Mutational analysis of a minibinder against the UPF0235 protein DIU54_10785

The target is DIU54_10785, a bacterial protein of the UPF0235 family.

Target sequence: MADGIRPVDGGVRIDVRVTPRASRTAVEGVREGRLLVRVTAPPVDRAANDAVVEALADFFDTPRRHVRIVAGEKGRSKTIEITGLSADAAAARIARG

Its binding site consists largely of loops and neighbouring strands, where prolines and valines lie among arginines and lysines. An 89-residue minibinder meets this surface mainly through its first helix.

Starting binder sequence: HLNLKNLSKGEKKEEFELKIIIGYLSWDAEDVLEALAKKGKEAAEEAAIKLVRLLIINAKRAKKRGFDELYEKAMEILDEFIRRWKAAQ

Predicted structure:
């Protein structure tokens, strides 16, 4: 039910907002329908995108290969798909902080 | 050989810093287009003008310094932004 989190076949899609070149990596709460994700990597080539995938895989305790950016590769607003994770489990993890 | 590599250290740093600036501008372009789509032209127009100016300034910096790949990337972002801005009117 959390805004920006929706079930898909075999997993979940999560809308995120990314802050690149942050002082530390962190997955924060949902603001305005997007999960806030901070990464230290710059917004060049694949560096920030790879860091986002890694941060979310760690946060949700899921293999990195299950985490994909399915929209917004070129921007701060991204949609992430995670296979093998239910929308309910994702929402619960996010609520836990 | 070592002296030539040492003389280029400043140029490599400058190229990377410009690459970061252009990277932010690419992400800013998507933010402006999102604002246009969700909040309309009036809400997005000031940011669009600023973005276009910054893309032009940094494309010129890239060209002046011989960073041709960065020049082409900045121009690609600008061209795509203008196309999408017009298409969304």
């Amino acid at each position: 039910m959390a805004d920006g989190i929706r079930p898909v076949d075999g997993g979940v899609r999560i809308d995120v907002r990314v802050t690149p070149r942050a002082s530390r990596t962190a997955v924060e709460g949902v603001r305005e329908g997007r999960l806030l994700v901070r990464v230290t990597a710059p917004p060049v080539d694949r560096a920030a995108n790879d860091a986002v995938v890694e941060a979310l895989a760690d946060f949700f305790d899921t293999p990195r290969r299950h985490v994909r950016i399915v929209a917004g590769e070129k921007g701060r607003s991204k949609t992430i798909e995670i296979t093998g994770l239910s929308a309910d489990a994702a929402a619960a993890r996010i609520a836990r902080g | 050989h070592l002296n030539l590599k040492n003389l280029s250290k400043g140029e490599k740093k400058e190229e990377f810093e410009l690459k970061i600036i252009i990277g932010y501008l690419s992400w800013d372009a998507e933010d402006v287009l999102e604002a246009l789509a969700k909040k309309g032209k009036e809400a997005a127009e000031e940011a669009a003008i600023k973005l276009v100016r910054l893309l032009i300034i940094n494309a010129k910096r890239a060209k002046k310094r011989g960073f041709d790949e960065l020049y082409e990337k900045a121009m690609e972002i600008l061209d795509e932004f203008i196309r999408r801005w017009k298409a969304a009117q």

Every structure and effect described here is computed rather than measured. Each design is made from, and compared with, the best binder so far, called the template.

(1) The binder is altered by Tyr24→Glu and Asp28→Leu. Tyr24 rests against target Pro20, Arg21 and Pro43, while Asp28 forms a salt bridge with target Arg76. The predicted grip is greatly loosened. Glu24 pairs with Arg21 and still touches Pro43, but leaves Pro20, and Leu28 only grazes Arg76. The new ion pair apparently cannot repay the lost ring packing and original bridge.

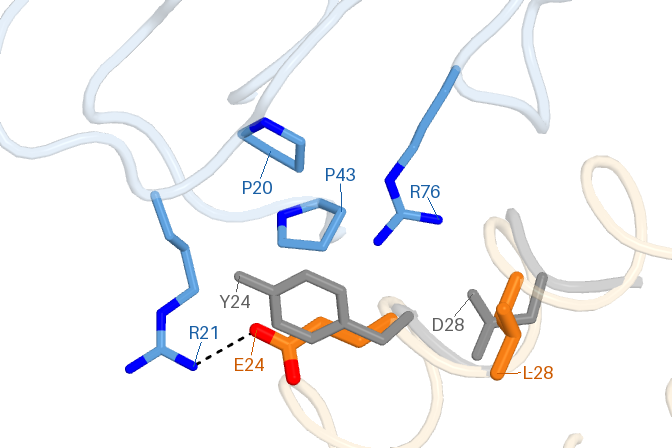
Tyr24→Glu and Asp28→Leu near target Pro20, Arg21, Pro43 and Arg76, with old side chains gray, new ones orange and target residues blue. Each close-up shows one of several predicted models, with close polar atoms joined by dashes; the description keeps to bonds found in a majority of the models.

(2) Modelled here are Phe16→Tyr, at a residue skimming target Pro42 and Val44, and Ile21→Lys, at one without a settled target contact. Together they appear to enhance binding. The contacts are essentially unchanged and explain neither the gain nor which mutation supplies it. Both enter the template.

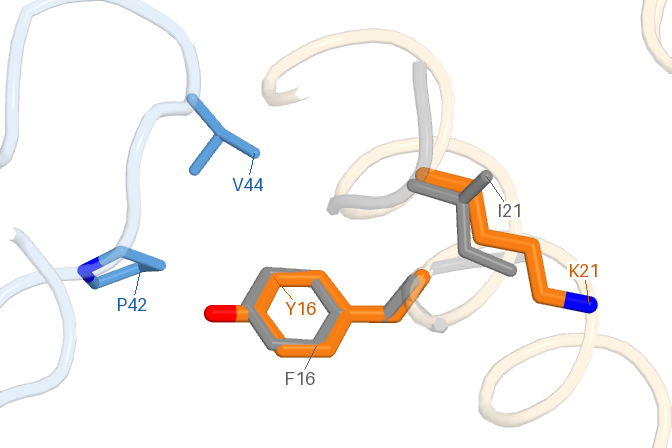
Phe16→Tyr and Ile21→Lys, with target Pro42 and Val44.

(3) Asp28→Leu alone replaces the carboxylate paired with target Arg76. The variant's predicted affinity decreases sharply. Leu28 finds no lasting partner, and binder Tyr24 loses its contact with target Arg21. A hydrocarbon side chain cannot balance arginine's charge, which probably accounts for the loss.

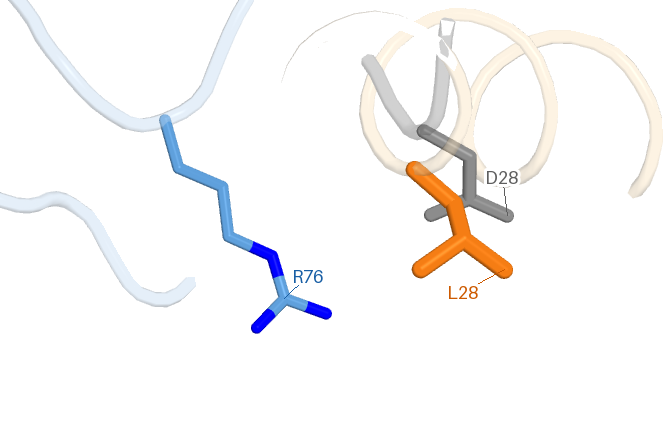
Asp28→Leu beside target Arg76.

(4) Ser26→Met lengthens a side chain that only brushes target Lys74. The mutation boosts predicted affinity. Met26 now lies against Lys74, plausibly because its flexible, nonpolar chain can reach the lysine's hydrocarbon stem. It joins Tyr16 and Lys21 in the template.

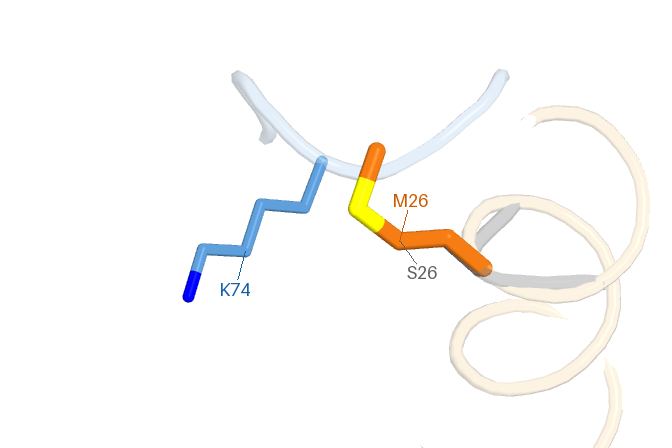
Ser26→Met beside target Lys74.

(5) Met26→Glu and Asp28→Leu change the residues facing target Lys74 and Arg76, respectively. Set against the template, this variant is predicted to be a much weaker binder. Glu26 scarcely reaches Lys74 despite their opposite charges, and Leu28 is unengaged. Binder Tyr24 also parts from target Arg21, and binder Glu80 from Lys74. Since Leu28 is costly alone, the effect of Glu26 remains uncertain.

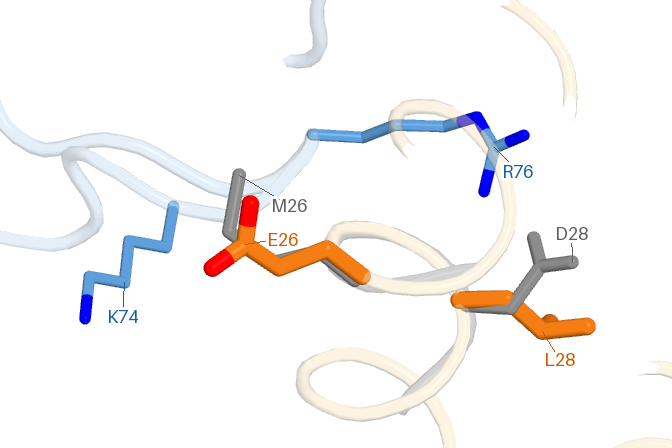
Met26→Glu and Asp28→Leu, with target Lys74 and Arg76.

(6) The binder receives Tyr24→Val and Trp27→Asp. Tyr24 covers target Pro20, Arg21 and Pro43, and Trp27 nestles among target Val18, Pro20, Pro43, Ala48, Lys74, Gly75, Arg76 and Lys78, hydrogen-bonding to the Lys74 backbone. Its modelled hold slackens severely. No reliable placement on the target emerges, so new contacts cannot be assigned. Removing both rings probably strips away the interface's nonpolar core, though their shares are unresolved.

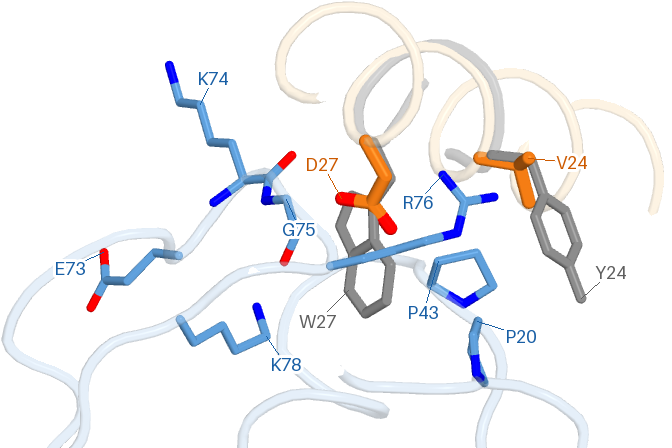
Trp27→Asp and Tyr24→Val overlaid on the template's pose, with target Pro20, Pro43, Lys74, Gly75, Arg76 and Lys78.

(7) This design models Asp28→Ala, trimming the partner of target Arg76 to a methyl group. It appears to impair binding greatly. Ala28 makes no steady contact, and the bridges from binder Asp31 to Arg76 and from binder Glu80 to target Lys74 also disappear. Because small alanine and bulky leucine both fare poorly, the missing carboxylate is a likelier cause than crowding.

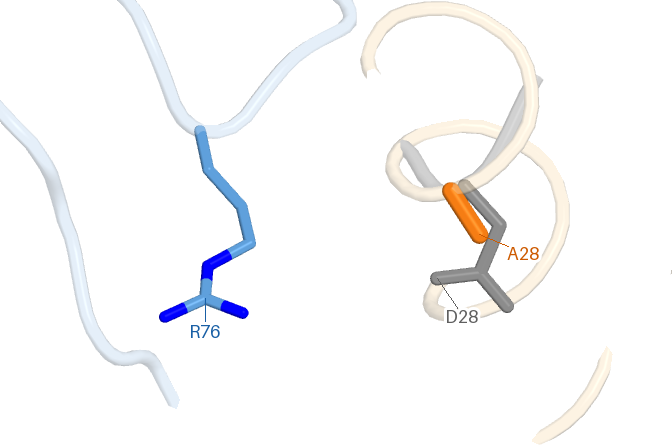
Asp28→Ala beside target Arg76.

(8) Glu30→Asp shortens a residue lying on target Lys74 and Gly75, while Glu34→Pro removes a salt bridge to target Arg34 and a hydrogen bond to target Ser77. Computed affinity falls steeply. Asp30 keeps only Gly75, and Pro34 engages nothing. Proline may also distort the helix, but either mutation could contribute.

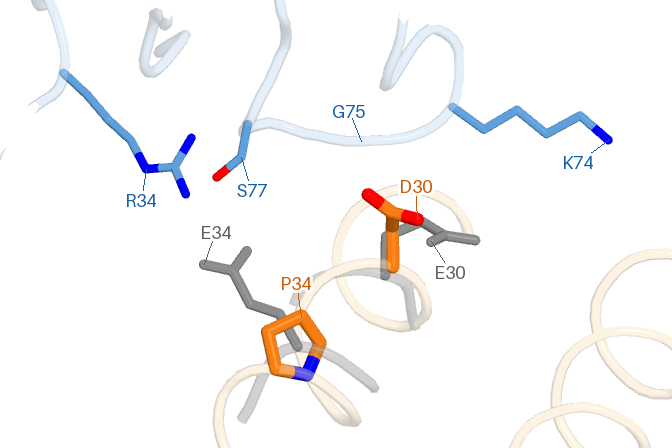
Glu30→Asp and Glu34→Pro, with target Arg34, Lys74, Gly75 and Ser77.

(9) Lys19→His and Asp28→Glu are combined. Lys19 leans on target Val44 and pairs with target Asp45, while Asp28 pairs with target Arg76. The mutations heavily compromise predicted affinity. His19 retains Val44 but loses Asp45, Glu28 keeps the Arg76 bridge, and binder Glu34 loses its hydrogen bond to target Ser77. Histidine's shorter reach and usually neutral ring may be responsible, or the longer acid may shift the helix.

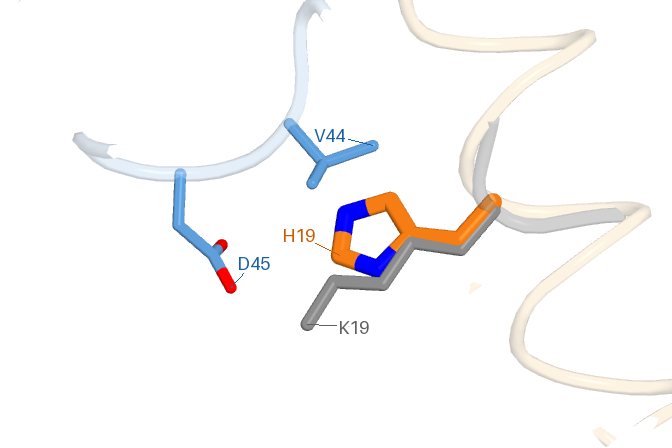
Lys19→His, with target Val44 and Asp45.

(10) Glu80→Ala, in the binder's third helix, removes the acid paired with target Lys74. The variant is predicted to bind about as well as the template, which is retained. Ala80 has no partner, and binder Glu30 also slips off Lys74. This bridge seems dispensable, perhaps because water competes effectively for such charges.

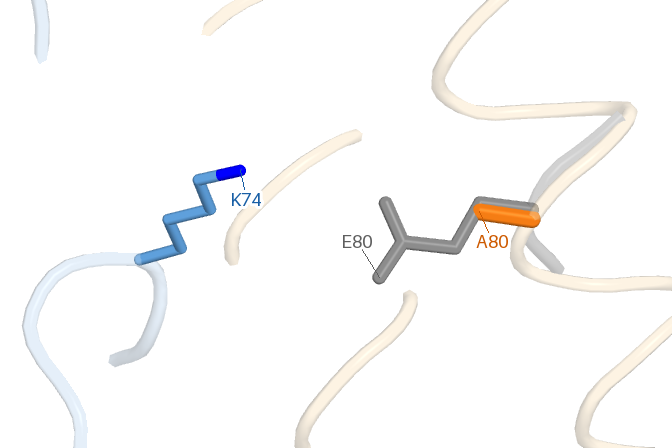
Glu80→Ala beside target Lys74.

(11) Tyr16→Ala and Asp31→Met alter a ring that now rests on target Val44 and an acid bridging target Arg17 and Arg76. The predicted grip is loosened drastically. The complex has no dependable modelled arrangement. Leaving the arginines without this countercharge is a plausible cause, although the loss of Tyr16 may also matter.

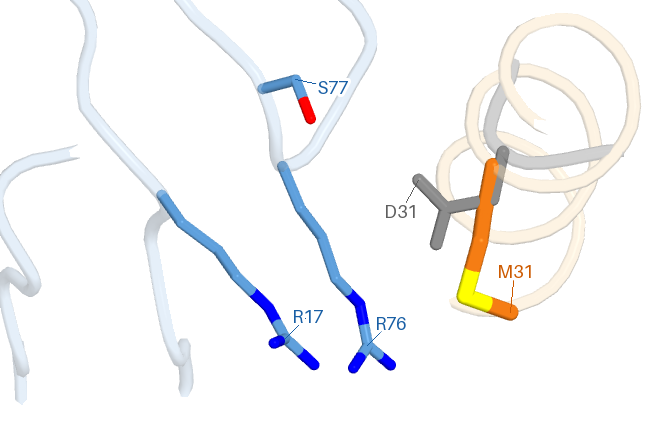
Asp31→Met, with target Arg17, Arg76 and Ser77.

(12) Ile20→Phe is modelled with Glu34→Gln. Ile20 fits against target Arg21, Pro42 and Val44, and Glu34 engages target Arg34 and Ser77. Binding appears strongly impaired. Phe20 trades Val44 for target Ala41 and Pro43, while Gln34 is unpaired. Binder Glu17 and Lys19 gain contacts with Arg21 and Pro42, respectively, but binder Tyr24 leaves Arg21 and binder Trp27 leaves target Ala48 and Lys74. The new contacts seemingly come at the expense of better ones.

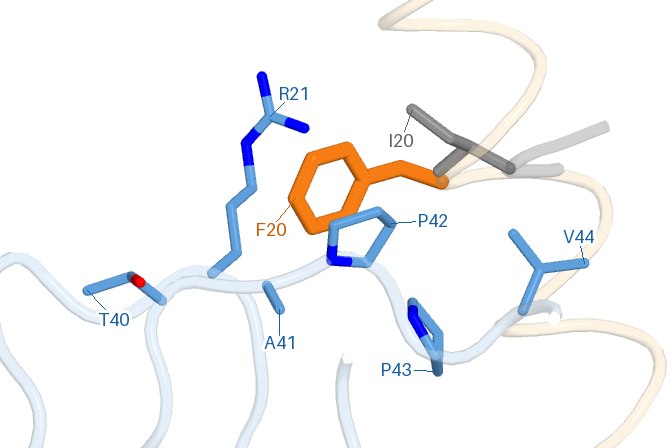
Ile20→Phe, with target Arg21, Thr40, Ala41, Pro42, Pro43 and Val44.

(13) Gly23→Met adds a side chain where the helix just grazes target Pro43. Predicted affinity drops substantially. Met23 presses on target Pro43 and Val44, so lost contacts do not explain the result. Glycine may allow a close approach that methionine obstructs.

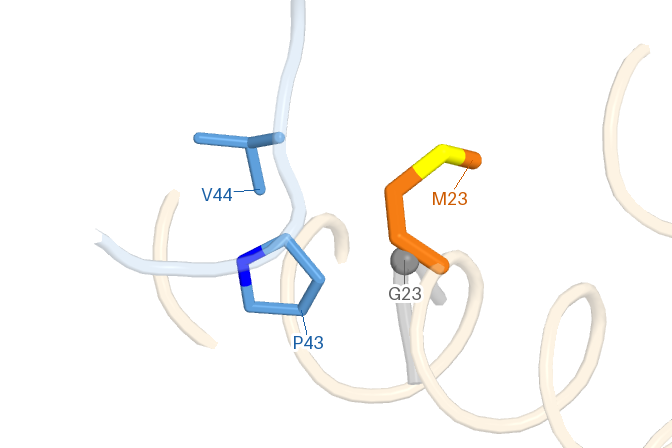
Gly23→Met, with target Pro43 and Val44.

(14) Ile20→Phe alone enlarges the residue seated against target Arg21, Pro42 and Val44. The mutation severely reduces computed affinity. Phe20 keeps Pro42 and Val44 but not Arg21, and binder Trp27 loses target Lys74 and Lys78. Trp27 loses contacts in both Phe20 designs, suggesting that the rigid ring disturbs the seating of the helix.

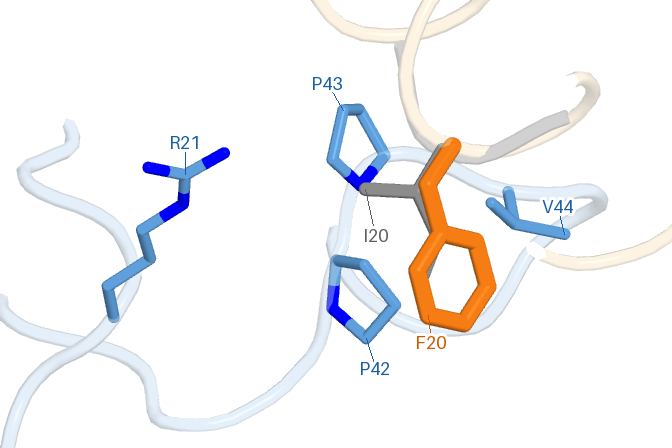
Ile20→Phe, with target Arg21, Pro42, Pro43 and Val44.

(15) Lys38→Leu removes a positive charge close to the similarly charged target Arg34. The variant is a roughly equivalent binder in the prediction, and the template stands. Leu38 makes no persistent contact. Any repulsion at this end of the interface is presumably weak.

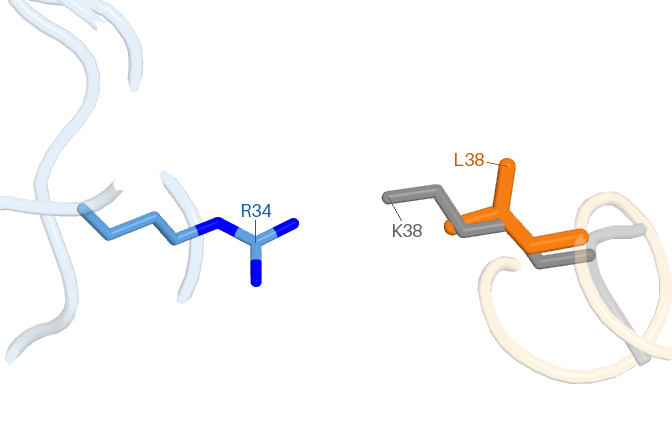
Lys38→Leu beside target Arg34.

(16) The binder is altered by Asp28→Gln, at the partner of target Arg76, and Lys38→Phe, near target Arg34. Its grip is predicted to be far looser. Neither new residue holds a target contact. Since position 38 tolerates leucine, suspicion falls on Gln28, which is polar but uncharged, although Phe38 is untested alone.

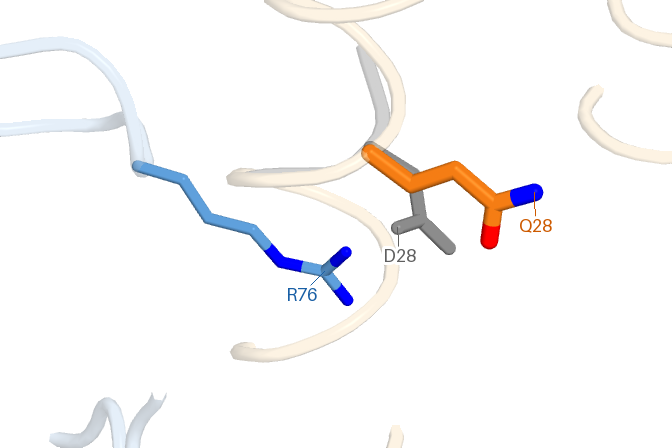
Asp28→Gln beside target Arg76.

(17) Asp28→Trp and Glu34→Trp replace the acids paired with target Arg76 and Arg34. They appear to impair modelled binding profoundly. The binder cannot be positioned with confidence. Tryptophan can stack on arginine, but here the lost charges and added bulk probably outweigh any such benefit.

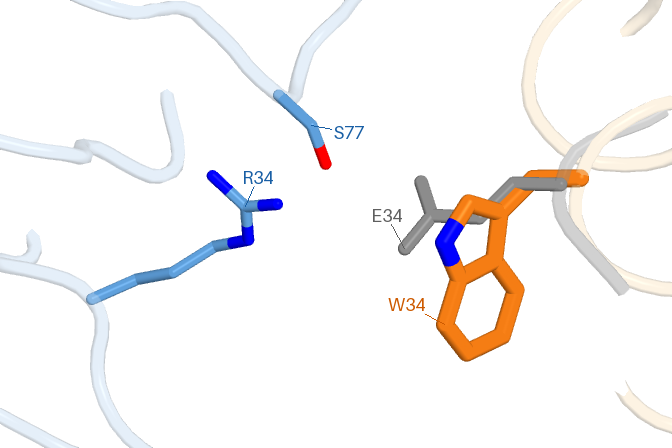
Glu34→Trp, with target Arg34 and Ser77.

The best binder is design 4, carrying Phe16→Tyr, Ile21→Lys and Ser26→Met. Its interface is modelled with confidence, and it is predicted to bind far better than the starting sequence.

Final binder sequence: HLNLKNLSKGEKKEEYELKIKIGYLMWDAEDVLEALAKKGKEAAEEAAIKLVRLLIINAKRAKKRGFDELYEKAMEILDEFIRRWKAAQ

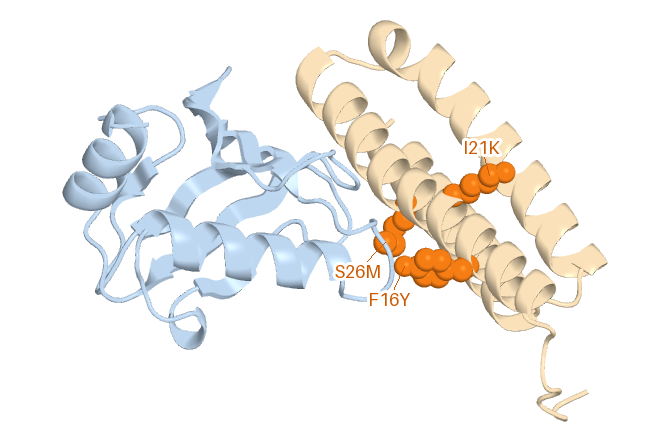
The final complex, with the target pale blue, the binder pale orange and side chains that differ from the start as orange spheres.

The predictions favor a helix with a closely fitted nonpolar core flanked by complementary charges. Binder Tyr24 and Trp27 supply aromatic rings around target Pro20 and Pro43, though neither is tested alone. Position 20 prefers isoleucine to phenylalanine, position 23 prefers glycine to methionine, and position 26 benefits from methionine against target Lys74. Tyr16 and Lys21 are favored as a pair.

Among the charges, the clearest preference is for binder Asp28 opposite target Arg76. Combined mutations also support, less decisively, keeping binder Asp31 for target Arg17 and Arg76, binder Glu34 for target Arg34 and Ser77, and binder Lys19 for target Asp45. Positions 38 and 80 appear more permissive. The predictions argue against neutralizing the first helix's arginine-facing acids, removing its central rings, or adding bulk against the target loop from Pro42 to Val44.